Client: The target is a VapC family toxin from a Bacteroidota type II toxin-antitoxin system. How does the starting minibinder sit on it?

Target: MNGIDLQAFCDTNIAIYLLSGDEHLAELLQGMDTKLSFITELELLSKPNITPGETVKTKAFINQCTVVDISPAIKKKVIEIRLKMKIKLPDAIIAASAITLGLPIITADKQFEKIPGLSAIIVNR

Starting design: KSLRIRFVLNEAPSPRSRRQFLLVLLRVFSRFSPRISRFDNLDPFPRLRPFRPEVEDGDGRSFEIEIRR

Consultant: The binder's first strand pairs with the target's strand at A120, I122 and N124. Its first helix lies alongside, covering target L6, P104 and I121 and reaching E27 and L28. All structures and outcomes here are computed, not measured, so real binding may differ.

Client: What about L23R/R27Q/V28K? Binder L23 and R27 rest on target L6, R27 also hydrogen-bonds to the target backbone at L28 and Q30, and V28 grazes target L28.

Consultant: It is predicted to be neutral, so the start remains the working design. R23 forms a salt bridge with target D5, while K28 takes over the backbone bonds that Q27 gives up. Gains and losses may simply cancel.

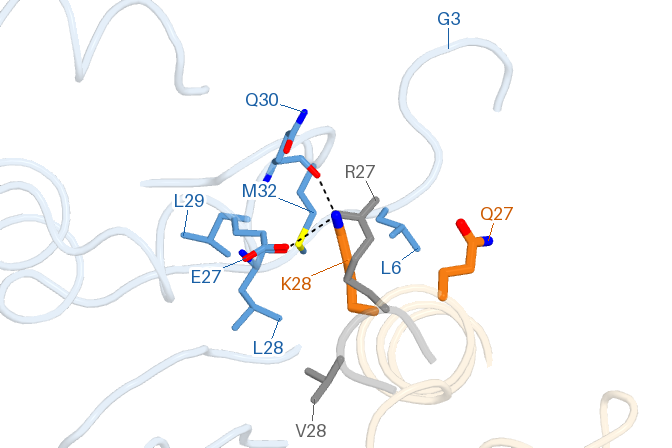
R27Q/V28K near target L6, L28 and Q30, with old side chains gray, new ones orange and target residues blue. Dashes in these pictures mark polar contacts in a single prediction; the text follows the consensus of the predictions, so the two can differ.

Client: And V8I/P13S/Q20F? Binder V8 pairs with target A120 and touches E113, P13 skims S119, and Q20 hydrogen-bonds to the backbone at D5 and Q7.

Consultant: That is expected to hurt badly. No reliable placement emerges, so the contacts cannot say which edit is responsible.

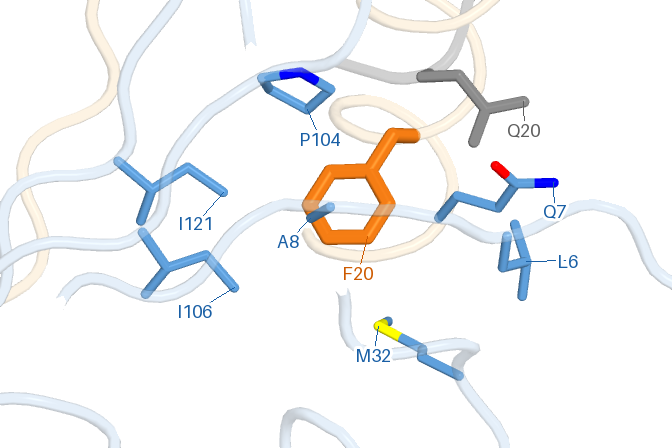
Q20F near target L6, Q7, P104 and I121.

Client: How does F7M/F32L fare? Binder F7 lies against target I121, and F32 against E27 and L28.

Consultant: It is predicted to be strongly deleterious, with no dependable pose. Both replacements are hydrophobic, so the shape of one or both rings may matter.

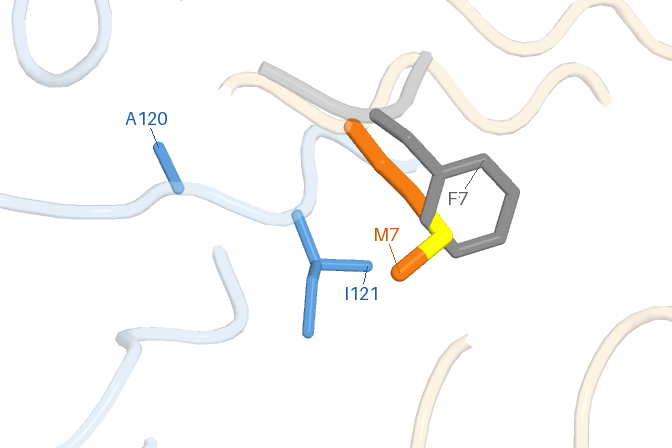
F7M beside target A120 and I121.

Client: What of R16K/Q20F/L23R? Binder R16 hydrogen-bonds to target Q7 and the L101 backbone, Q20 to the backbone at D5 and Q7, and L23 touches L6.

Consultant: It underperforms in silico. F20 spreads across target L6, M32, P104 and I121, K16 touches L103, and R23 stays on L6. The hydrogen bonds from 16 and 20 vanish, and the extra packing apparently fails to repay them.

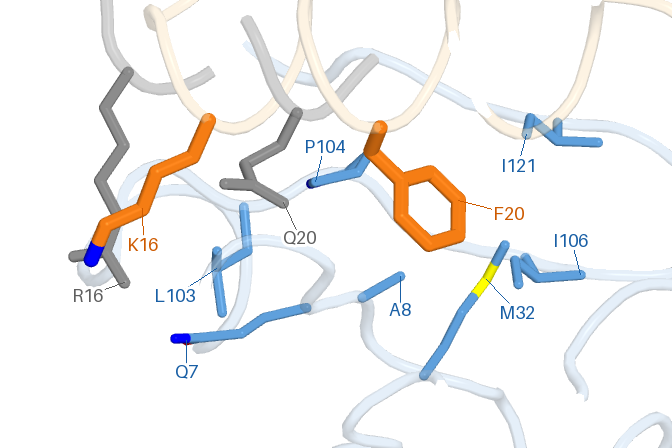
Q20F/R16K near target Q7, M32, L103 and P104.

Client: How about R6E/R31L? Binder R6 forms a salt bridge with target E113 and pairs with I122, while R31 only brushes E27 and Q30.

Consultant: This is predicted to impair binding. E6 keeps the pairing and finds target K110, but sits close to E113, where repulsion is plausible. L31 rests on target E27, which loses its salt bridge to binder R35.

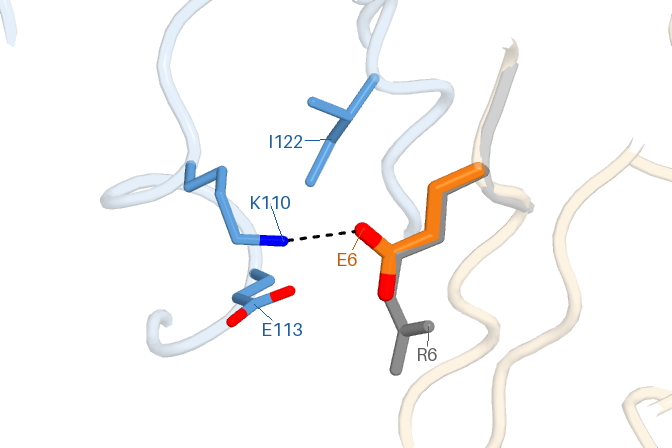
R6E among target K110, E113 and I122.

Client: And L3K/R68L? Binder L3 nestles against target H24, V123 and R125, and R68 hardly reaches H24.

Consultant: It is predicted to bind far worse, and the model cannot place it with confidence. Losing the leucine's nonpolar packing is a possible cause.

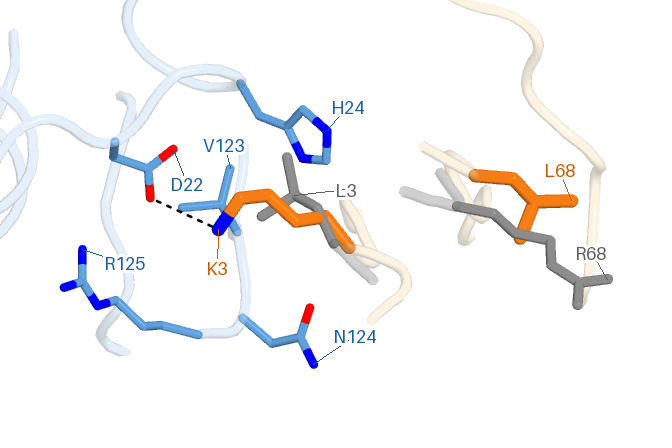
L3K/R68L near target H24, V123 and R125.

Client: What about L3N/R35M/R68N? This replaces the same two residues, plus binder R35, the salt-bridge partner of target E27.

Consultant: It is expected to hurt greatly. N3 and M35 make only glancing contact around target H24, and N68 makes no lasting contact. Both designs with a polar residue at 3 suffer, suggesting a hydrophobic requirement, though the lost salt bridge may contribute here.

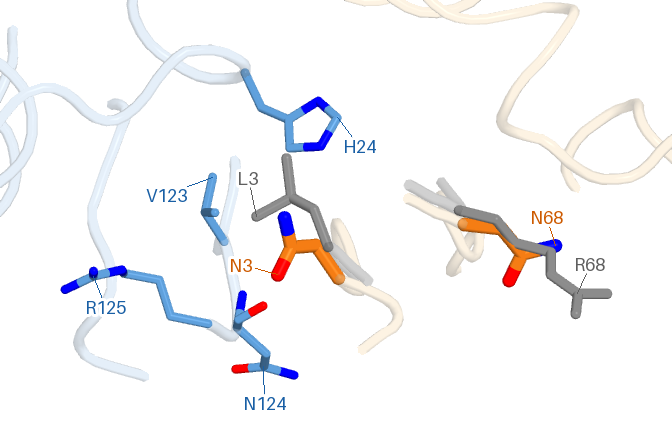
L3N/R68N near target H24, V123 and N124.

Client: How does K1D/V28L do? Binder K1 sits near the like-charged target R125, and V28 grazes target L28.

Consultant: It underperforms in silico. D1 finds no stable partner, and the new leucine still only skims target L28. The contacts don't explain the decline.

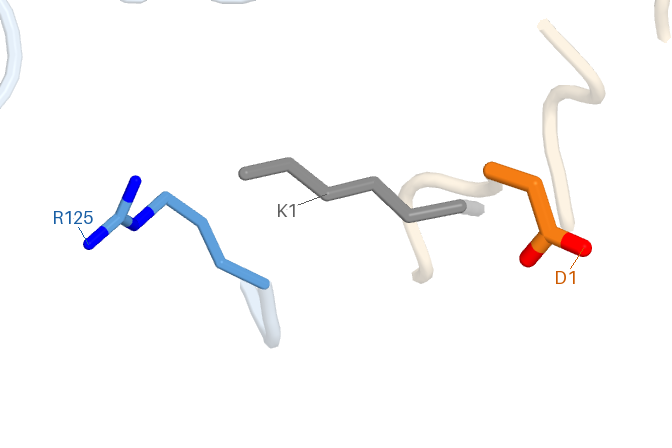
K1D near target R125.

Client: And V8L/F21Y/R31A? Binder V8 meets target E113 and A120, F21 sits on P104, S119 and I121, and R31 brushes E27.

Consultant: It is predicted to be highly deleterious. L8 keeps the valine's contacts and A31 remains marginal, but Y21 loses its close packing. That snug, largely nonpolar site may have no room for a hydroxyl.

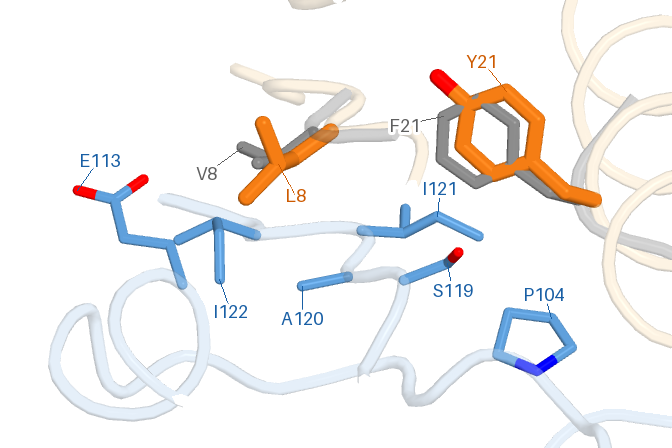
V8L/F21Y near target P104, E113, S119 and I121.

Client: What of N10L/F32K? Binder N10 hydrogen-bonds with the target loop at I115 and S119, and F32 covers E27 and L28.

Consultant: This is predicted to impair binding severely, leaving no trustworthy pose. Leucine's side chain cannot hydrogen-bond, and lysine lacks a flat packing face. Either could matter.

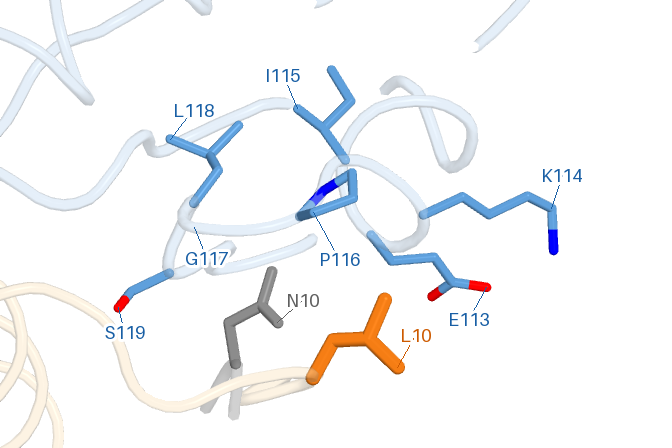
N10L beside the target loop from I115 to S119.

Client: How about S17V/Q20F/V28D? Binder S17 makes a backbone bond with target G102, Q20 bonds to D5 and Q7, and V28 grazes L28.

Consultant: It is expected to hurt badly, again without a settled pose. Every design with F20 has declined, which casts suspicion on it, although it never comes alone.

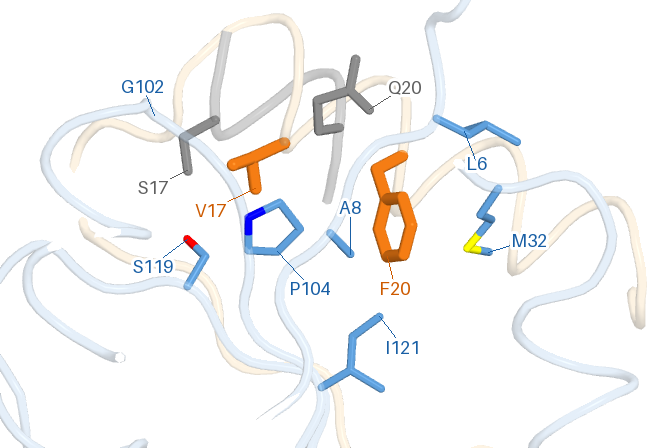
Q20F/S17V near target L6, G102 and P104.

Client: And R6Y/L9R? Binder R6 engages target E113 and I122, while L9 just skims S119.

Consultant: It is predicted to bind worse. Y6 still pairs with and rests on target I122, but cannot form the E113 salt bridge, a likely cost. R9 finds no lasting contact, and binder R35 loses target E27.

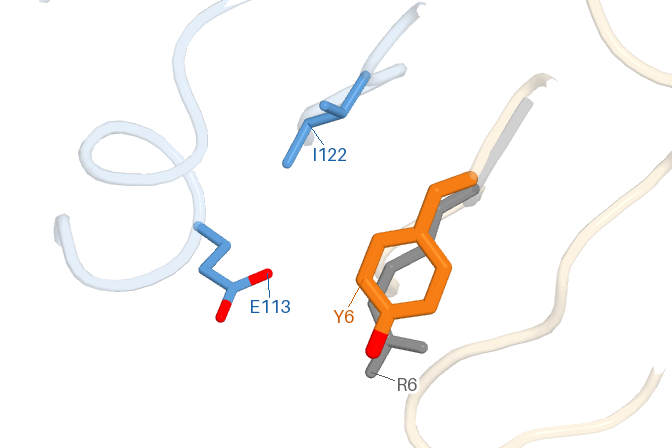
R6Y beside target E113 and I122.

Client: What about R16F/F21M/F32L? Binder R16 bonds to target Q7 and L101, F21 covers P104 and I121, and F32 covers E27 and L28.

Consultant: It is predicted to be strongly deleterious, and its placement is unresolved. Removing the original rings together with the arginine's hydrogen bonds may leave the helix poorly anchored.

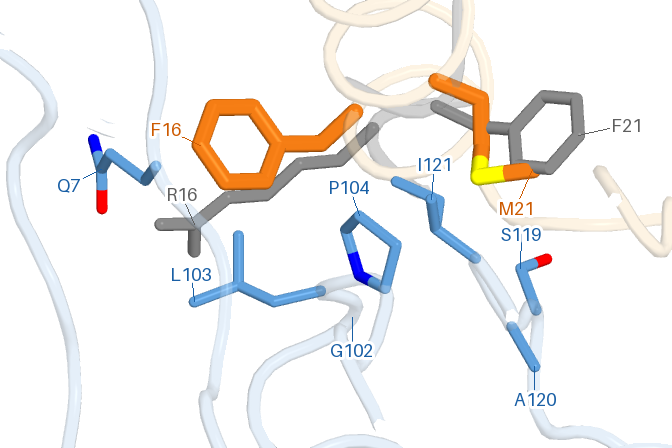
F21M/R16F near target Q7, P104 and I121.

Client: How does K1E/R6Y fare? Binder K1 is near target R125, and R6 bridges to E113.

Consultant: It underperforms in silico. E1 merely brushes target H24, and Y6 keeps only the backbone bond to I122. Each replacement of R6 accompanies a decline, so its positive charge probably matters.

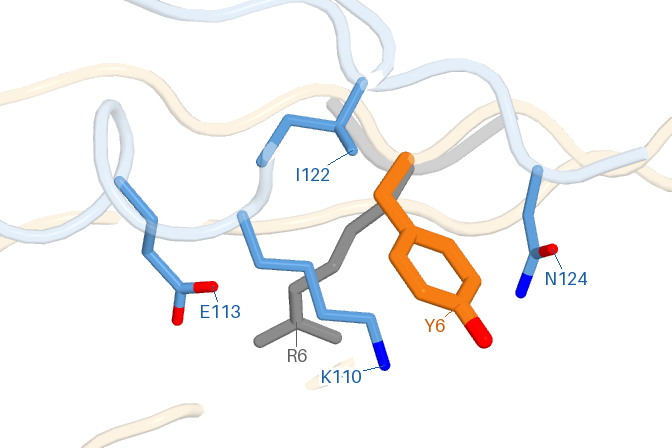
R6Y near target K110, E113 and I122.

Client: And Q20R/L23A? Binder Q20 bonds to the target backbone at D5 and Q7 and lies against L103 and P104, while L23 touches L6.

Consultant: It is predicted to improve binding and becomes the working design. R20 lies along target D5 and L103 and hydrogen-bonds to the L101 backbone, while A23 touches D5 and L6. Binder R16 loses its bond to Q7, and S17 its bond to G102. Arginine offers reach while still donating hydrogen bonds, and alanine may give it room, but their effects can't be separated.

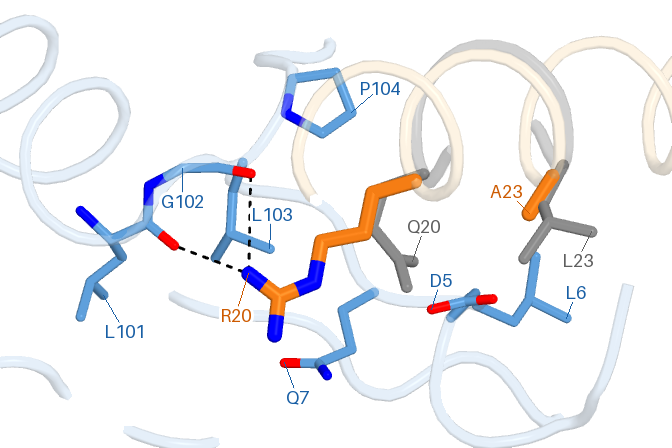
Q20R/L23A near target D5, L6, L101 and L103.

Client: What about adding P13S/V24I/R31L? In the working design, binder P13 has no stable contact, V24 touches target I121, and R31 rests on E27 and bonds to its backbone.

Consultant: That is predicted to be beneficial, so these edits are kept too. S13 hydrogen-bonds to target S119 and touches G117, I24 reaches M32 as well as I121, and L31 covers E27 and L28. Binder S17 regains its bond to G102. A new polar contact and fuller hydrophobic packing probably help. P13S and R31L also appear in earlier designs that decline, so their value may depend on the accompanying edits.

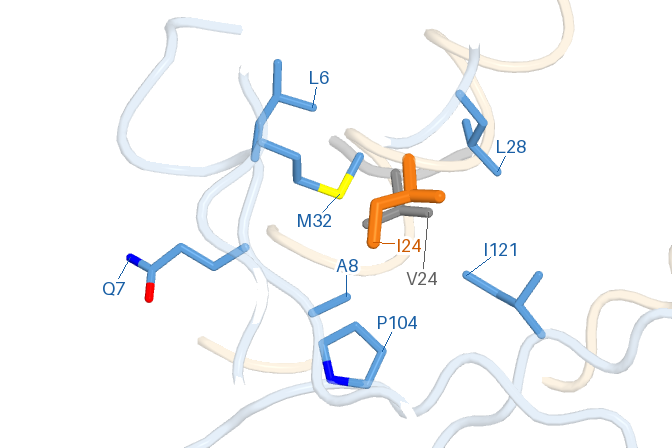
V24I near target L6, M32 and I121.

Client: Which design is best overall?

Consultant: This one, carrying P13S/Q20R/L23A/V24I/R31L. It is predicted to bind far better than the start, with a confidently modelled interface.

Final design: KSLRIRFVLNEASSPRSRRRFLAILLRVFSLFSPRISRFDNLDPFPRLRPFRPEVEDGDGRSFEIEIRR

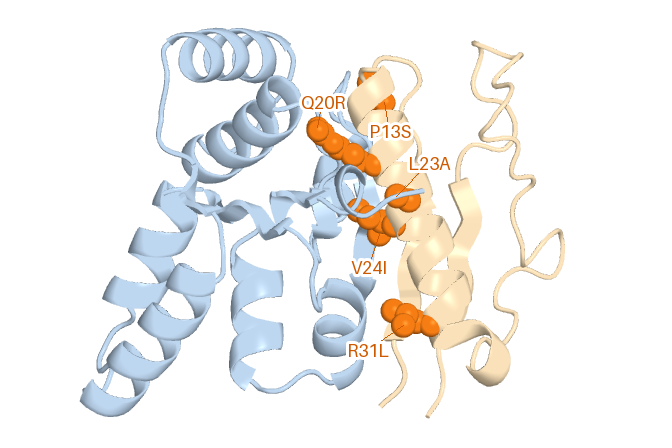
The final complex, with the target pale blue, the binder pale orange and side chains that differ from the start as orange spheres.

Client: So what does this target want from a binder?

Consultant: The predictions favor a strand paired with target A120, I122 and N124, carrying hydrophobic L3 and F7, compact V8, and a positive R6 facing target E113. In the following loop, they favor hydrogen-bonding side chains, N10 and S13, against target I115 to S119.

On the helix, they favor small S17 by target G102, long, polar R20 reaching the L101 backbone, and small A23. Binder F21 and I24 supply hydrophobic cover around target I121, L31 and F32 lie over E27, and R35 answers that residue's charge.

They disfavor polar residues at binder position 3, acidic or aromatic ones at 6, phenylalanine at 20, and replacing F21 or F32. Since edits always come in groups, these preferences are inferences from combinations.